Client: The target is a subtilisin inhibitor-like protein from Micrococcales: MTWTRSLAPALLALPLLTACSGADSDGDADSTDSATSSDIATADPAECSGVALVVDTGDMPDTGVAGTWCIEADAAIAATEVLAQAGVETEGTQEFGDAVVCRVNGVPAEDTTLLADDGSEIVETCEGMPSADAYWSLWLQTDGAWEYAPEGVDTLQVEPGSALGLLFVLNGQPESL

The starting design is a 63-residue minibinder: QSERRRRLKELFKEFIKENPKEFLKLFPADYAIKLYNYLFNDEDIEIDEDIEEGFEIFEKLIQ

The two are predicted to dock like this:
């Protein structure tokens, strides 16, 4: 069981016999879209002996960014390396650098408008600190419980048997992974 | 009490403006996001234990 990028699922959502979209996709997204069995296993964090990675978009509209991965590791590994091996890209901010995660795989995009509970509009520009009503939170799970990471994504190290999480919080929800 | 908090808030804002990387070393990013928005956006962000702790940590830093 594997997570693949939205382009392929969109094409495969047409189960018609003429929906040879895999072949029509041309690059069928070879090894990049078809992850190896070791890299793309849907991670149940309890089942991953390396580092599990969870990306959860919370109450933000589904854009195909959410997923779970199991990354092989025999020793502590940088959070950025876990993300890179999963093919998950993070974007930092101009003011605070890579310590603050502004986007995950380009989401939310600059042209996306999110709504606060009071009806005001939130647009993420990655210039400064994200809104407290719409931001990516960073988590670790080391003994069965999710906790906020003690460092930013750019310096965090993750032990095998642990899980790394990115959770989008919109209007204070969800409170935890 | 409110006057002291107001003065401390202004000092905290100036510290962050001048030392953005040091601010992130003091606070994990999730707490930093909350504190920053409370300090600079002055919206109806609820003051919670994390914000109160943030002020306590900062106050000890500048003493």
């Amino acid at each position: 069981m594997t997570w693949t990028r939205s382009l392929a699922p969109a094409l495969l959502a047409l189960p018609l016999l003429t929906a040879c979209s895999g072949a029509d996709s041309d690059g069928d997204a070879d090894s990049t879209d078809s992850a190896t069995s070791s890299d793309i296993a849907t991670a149940d964090p309890a089942e991953c002996s390396g580092v599990a990675l969870v990306v959860d978009t919370g109450d933000m509209p589904d854009t195909g960014v959410a997923g779970t991965w199991c990354i092989e590791a025999d020793a502590a590994i940088a959070a950025t390396e876990v993300l890179a091996q999963a093919g998950v890209e993070t974007e930092g901010t101009q003011e605070f650098g890579d310590a603050v995660v502004c986007r995950v795989n380009g989401v939310p995009a600059e042209d996306t408008t999110l709504l606060a509970d009071d009806g005001s509009e939130i647009v993420e520009t990655c210039e400064g600190m994200p809104s407290a009503d719409a931001y990516w939170s960073l988590w670790l799970q080391t003994d069965g419980a999710w906790e906020y990471a003690p460092e930013g994504v750019d310096t965090l190290q993750v032990e095998p048997g642990s899980a790394l999480g990115l959770l989008f919080v919109l209007n204070g929800q969800p409170e935890s992974l | 009490q409110s006057e002291r908090r107001r003065r401390l808030k202004e000092l905290f804002k100036e510290f962050i403006k001048e030392n953005p990387k040091e601010f992130l070393k003091l606070f994990p990013a999730d707490y930093a996001i909350k504190l920053y928005n409370y300090l600079f956006n002055d919206e109806d962000i609820e003051i919670d234990e994390d914000i109160e702790e943030g002020f306590e940590i900062f106050e000890k830093l500048i003493q």

Where do they meet?

Consultant: The site spans target strands carrying Tyr135, Ser137 and Leu138, and loops carrying Phe96, Val100, Met129 through Ala132, and Tyr148 through Pro150. The structures are modeled, so every binding effect is a prediction rather than a measurement.

Client: Binder Tyr36, in helix 3, rests against target Phe96 and Met129. Should the Tyr36 to Ile variant bind worse than the start?

Consultant: Yes, it is predicted to bind worse, and it has no reliable bound pose. Isoleucine may lack the ring's reach and breadth. The start remains our template, the best design so far.

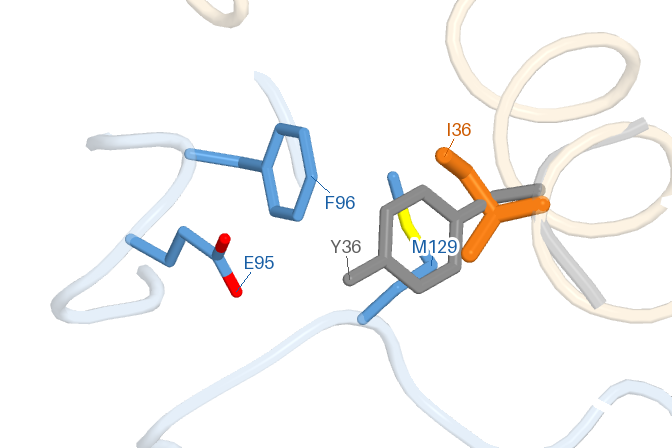
Tyr36 to Ile, with the old side chain gray, the new one orange, and target Glu95, Phe96 and Met129 blue. Dashes in these pictures mark polar contacts in a single prediction; the text counts only contacts that most of the models share.

Client: Binder Asn37, in helix 3, hydrogen-bonds to the target's Pro130 backbone and touches Ser131 and Ala132. After Asn37 to Tyr, is binding more or less avid?

Consultant: Less avid, the prediction suggests. The binder's placement becomes uncertain; a bulky ring probably cannot reproduce the small amide's bond to the loop.

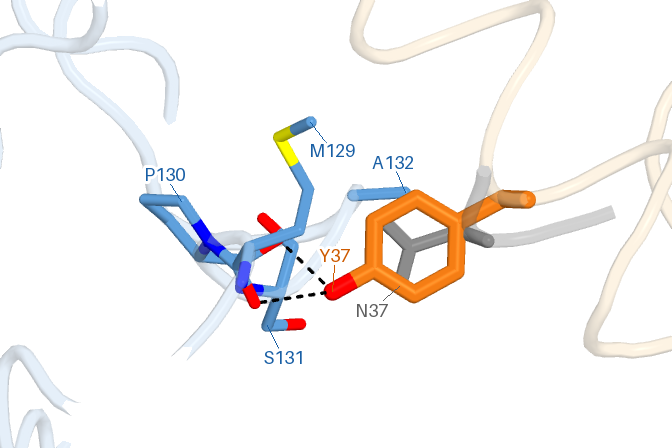
Asn37 to Tyr beside target Pro130, Ser131 and Ala132.

Client: Pro28, in a binder loop, lies against target Pro150. Is Pro28 to Glu a gain-of-affinity substitution?

Consultant: No, it reduces predicted affinity. Glutamate only grazes target Tyr148, Ala149 and Pro150, so a flexible, charged chain seems a poor replacement for the compact ring.

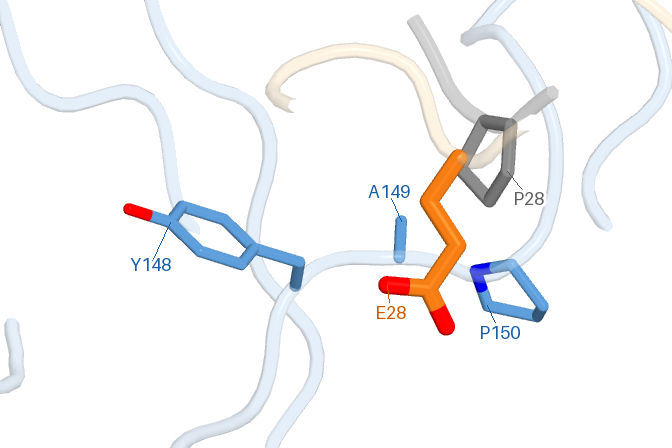
Pro28 to Glu near target Tyr148, Ala149 and Pro150.

Client: Returning to binder Asn37 and its bond to target Pro130, should Asn37 to Val bind worse than the template?

Consultant: Yes, far worse by prediction, with no dependable pose. Valine's side chain cannot hydrogen-bond. Together with tyrosine, it suggests this position needs both asparagine's size and its polarity.

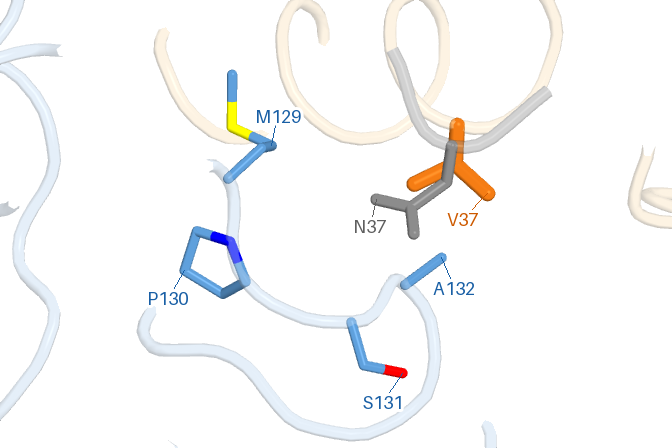
Asn37 to Val beside target Pro130, Ser131 and Ala132.

Client: Binder Asp30, in helix 3, contacts target Ser137 and Tyr148 and hydrogen-bonds to the Leu138 backbone. Does Asp30 to Asn bind more or less avidly?

Consultant: Much more avidly, as modeled, and it becomes the template. Asparagine keeps those contacts, while binder Ile16 now meets target Phe96. A neutral amide that both donates and accepts hydrogen bonds may suit the strand backbone better, and cost less to bury than a charge.

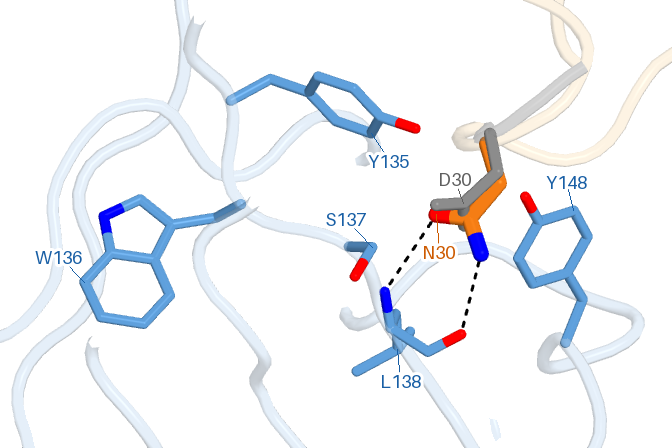
Asp30 to Asn with target Ser137, Leu138 and Tyr148.

Client: On this template, does Tyr36 to Ile, at the contact with target Phe96 and Met129, gain affinity?

Consultant: No, computed affinity falls. Isoleucine touches both residues, but binder Ile16 loses target Phe96 and binder Leu24 loses target Val100. The larger tyrosine may help seat its neighbors.

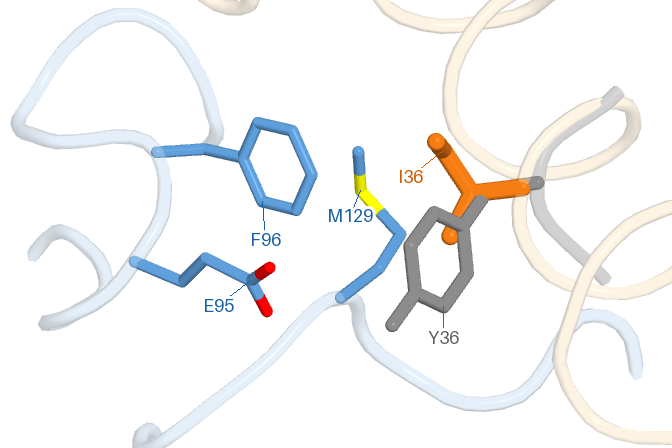
Tyr36 to Ile near target Glu95, Phe96 and Met129.

Client: Binder Leu24, in helix 2, sits against target Phe96 and Val100. Should Leu24 to Met bind worse?

Consultant: No, it is expected to bind about the same, so leucine stays. Methionine keeps both contacts and adds target Ala99, while binder Ala29 and Ile33 lose target Val100. These changes may offset each other.

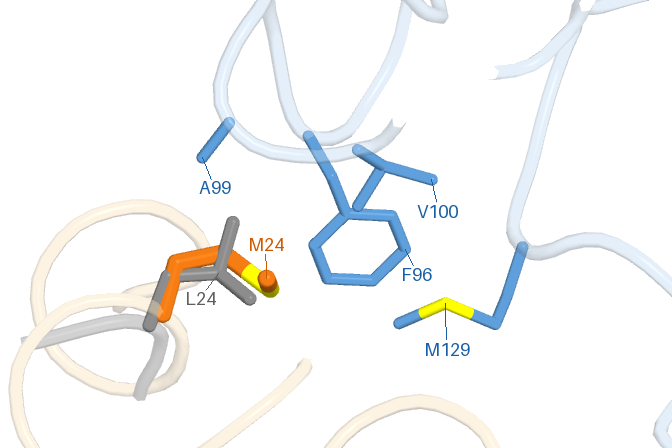
Leu24 to Met with target Phe96, Ala99 and Val100.

Client: Binder Asn30 touches target Ser137 and Tyr148 and bonds to the Leu138 backbone. After Asn30 to Thr, is binding more or less avid?

Consultant: Less avid, by prediction. Threonine retains these interactions, though binder Ile16 leaves target Phe96. The local contacts don't explain the drop; perhaps the amide has better geometry than a short, branched alcohol.

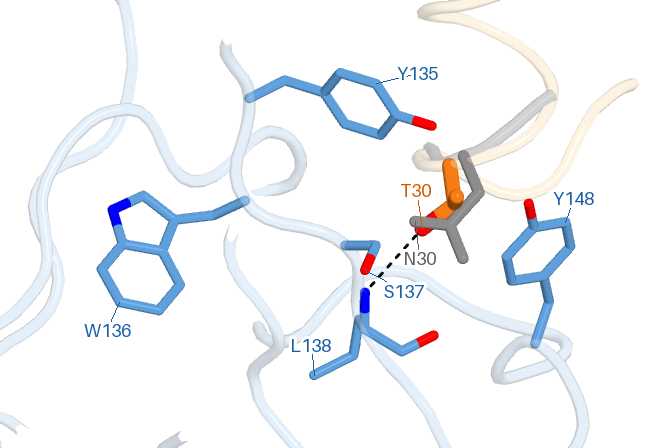
Asn30 to Thr with target Ser137, Leu138 and Tyr148.

Client: Ile47, in a binder loop, makes no lasting contact with the target. Is Ile47 to Pro a gain-of-affinity substitution?

Consultant: Yes, predicted affinity improves, and Pro47 joins Asn30 in the template. Proline has no consistent target contact either, so contacts offer no explanation. It might stiffen the loop in a useful shape.

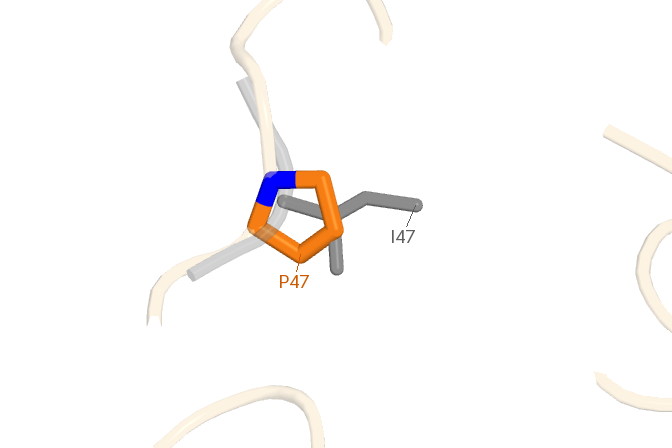
Ile47 to Pro, with no target residue close enough to show.

Client: Binder Ile33, in helix 3, nestles against target Val100, Met129 and Tyr135. Should Ile33 to Glu bind worse than the new template?

Consultant: Yes, it is predicted to be far worse. No trustworthy pose emerges, plausibly because burying a charge among these largely nonpolar side chains is costly.

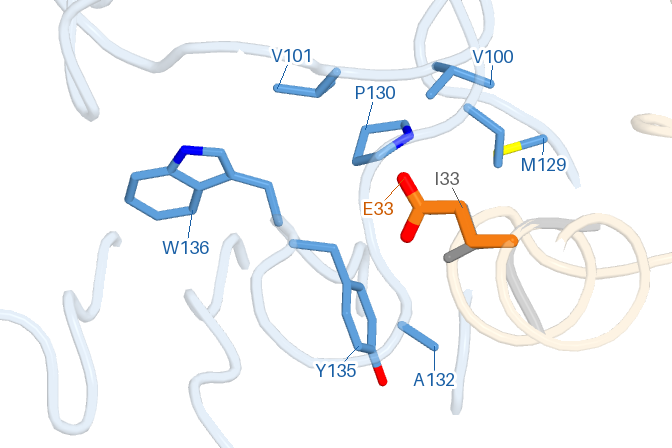
Ile33 to Glu amid target Val100, Met129 and Tyr135.

Client: Binder Tyr31, also in helix 3, leans on target Tyr148. Does Tyr31 to Gln bind more or less avidly?

Consultant: More avidly in the model, so Gln31 is carried forward. It still touches target Tyr148, which gains contacts with binder Pro28 and Asp50, including a hydrogen bond to Asp50. Binder Ile16, Pro28 and Ala29 lose target Phe96, Pro150 and Val100, respectively. Removing the bulky ring may let the binder close around Tyr148.

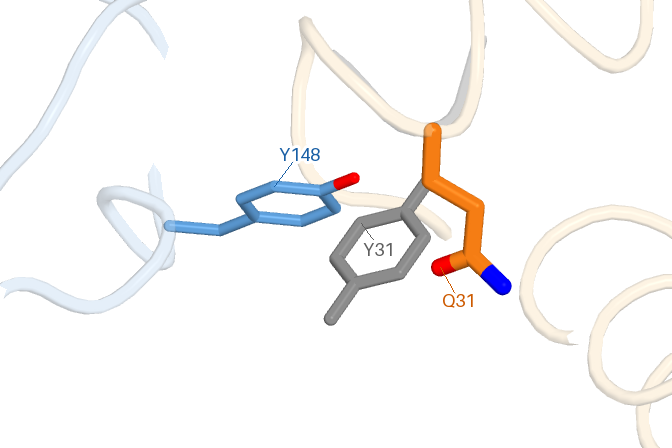
Tyr31 to Gln beside target Tyr148.

Client: At that same contact with target Tyr148, does Gln31 to Met raise affinity?

Consultant: No, predicted affinity is essentially unchanged, and glutamine stays. Methionine also touches Tyr148, although binder Asn37 loses a hydrogen bond to the target's Ala132 backbone. A slender, flexible shape may matter more than polarity at position 31.

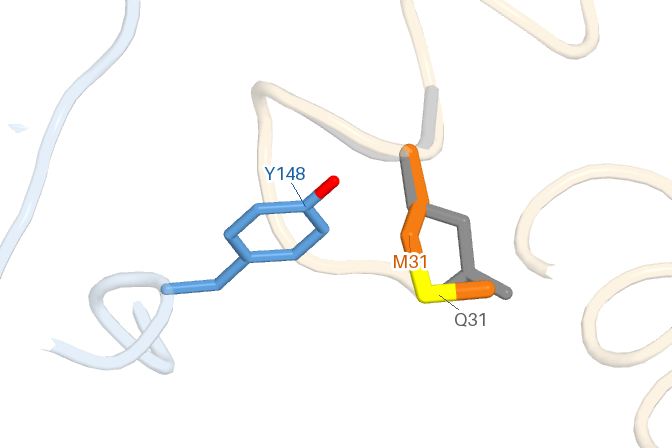
Gln31 to Met beside target Tyr148.

Client: Binder Asp50, in helix 4, touches and hydrogen-bonds to target Tyr148. Should the Asp50 to Leu variant bind worse?

Consultant: Yes, it is expected to bind worse than the template. Leucine keeps the contact without the bond. Binder Pro28 shifts from target Tyr148 to Pro150, and binder Ala29 regains target Val100, while binder Asn30 and Gln31 lose packing against target Leu138 and Tyr148, respectively. The bond probably helps organize this region.

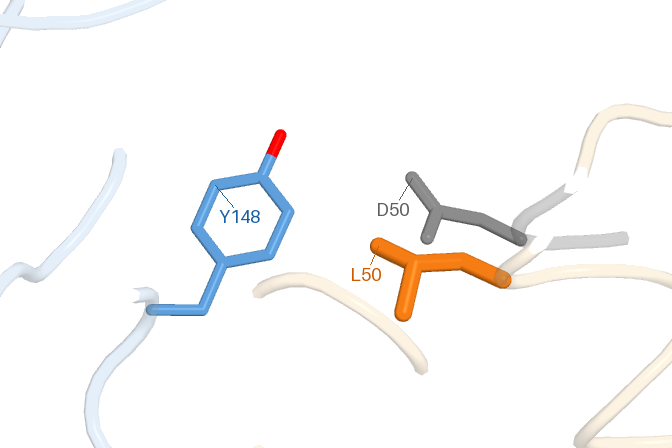
Asp50 to Leu beside target Tyr148.

Client: What about Ile33 to Trp, where the binder meets target Val100, Met129 and Tyr135? Is binding more or less avid?

Consultant: Far less avid, as computed, with no well-defined placement. Tryptophan is hydrophobic but probably too large for the space.

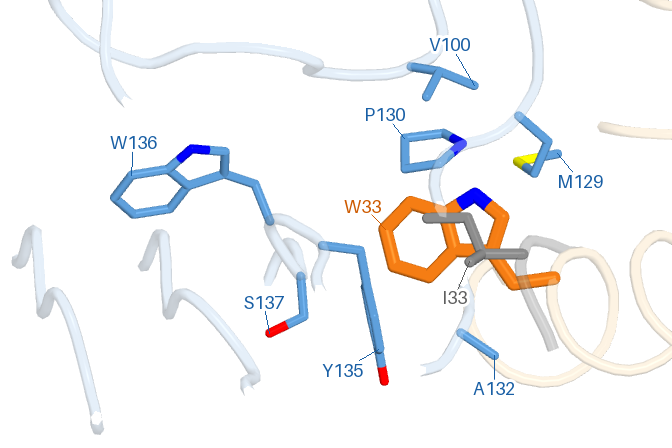
Ile33 to Trp amid target Val100, Met129 and Tyr135.

Client: Against those same three target residues, is Ile33 to Val a gain-of-affinity substitution?

Consultant: No, modeled affinity is about the same, so isoleucine stays. Valine keeps target Met129 and Tyr135 but loses Val100, and binder Asn37 loses its bond to target Ala132. The spot apparently tolerates a slightly smaller nonpolar group.

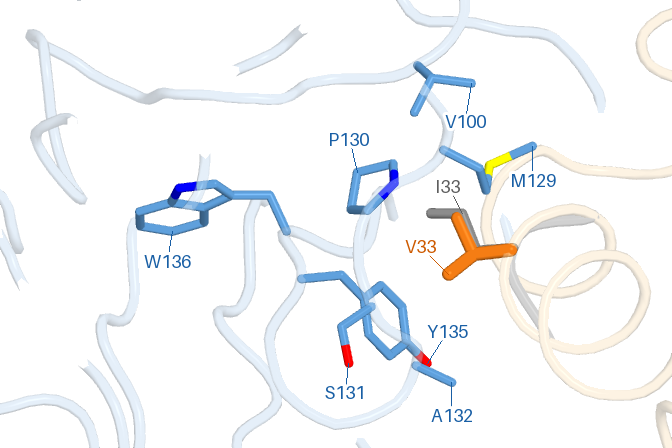
Ile33 to Val amid target Val100, Met129 and Tyr135.

Client: Binder Ala32, in helix 3, only brushes target Met129. Should Ala32 to Trp bind worse?

Consultant: Yes, far worse by prediction. Tryptophan reaches target Val100, Met129 and Gly152, and binder Ala29 gains target Leu138 and Ala149, with a backbone hydrogen bond to the latter. However, binder Ile33 loses target Val100. The added contacts don't explain the decline; the large ring may wedge helix 3 out of its preferred position.

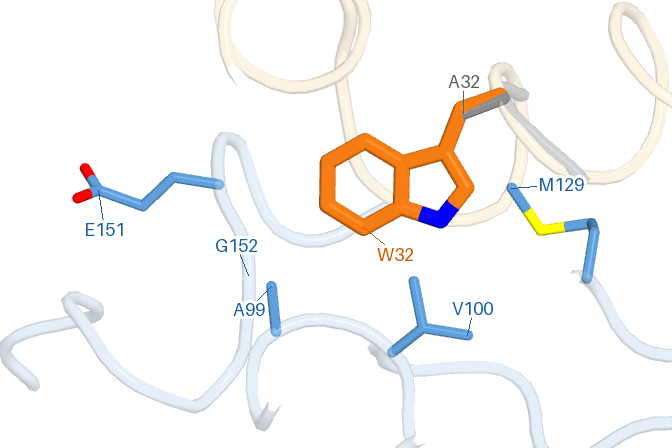
Ala32 to Trp near target Val100, Met129 and Gly152.

Client: Which variant ranks best overall?

Consultant: The one combining Asp30 to Asn, Tyr31 to Gln and Ile47 to Pro. It is predicted to bind far better than the start, with a confidently modeled interface: QSERRRRLKELFKEFIKENPKEFLKLFPANQAIKLYNYLFNDEDIEPDEDIEEGFEIFEKLIQ

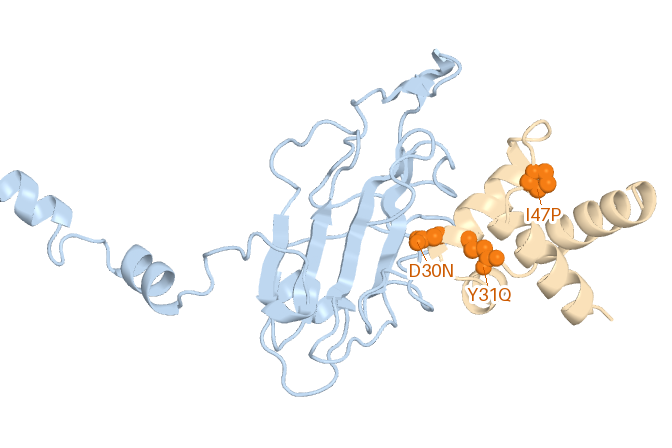
The final complex, with the target pale blue, the binder pale orange and the substituted side chains as orange spheres.

Client: What does this target want from a binder?

Consultant: The predictions favor nonpolar packing alongside well-placed hydrogen bonds. Binder Pro20, Leu24 and Tyr36 cover target Phe96, with methionine tolerated at 24 and the aromatic ring preferred at 36. Position 33 suits isoleucine or valine against target Met129 and Tyr135. Asparagines at 30 and 37 bond to the target backbone, the first at Leu138 and the second at Pro130 and Ala132. Around target Tyr148, the favored binder residues are Pro28, glutamine or methionine at 31, and a hydrogen-bonding Asp50. Outside the interface, proline is preferred at 47.

They disfavor glutamate at 28 or 33, tryptophan at 32 or 33, aspartate or threonine at 30, isoleucine at 36, tyrosine or valine at 37, and leucine at 50. Extra contacts alone do not ensure better predicted binding.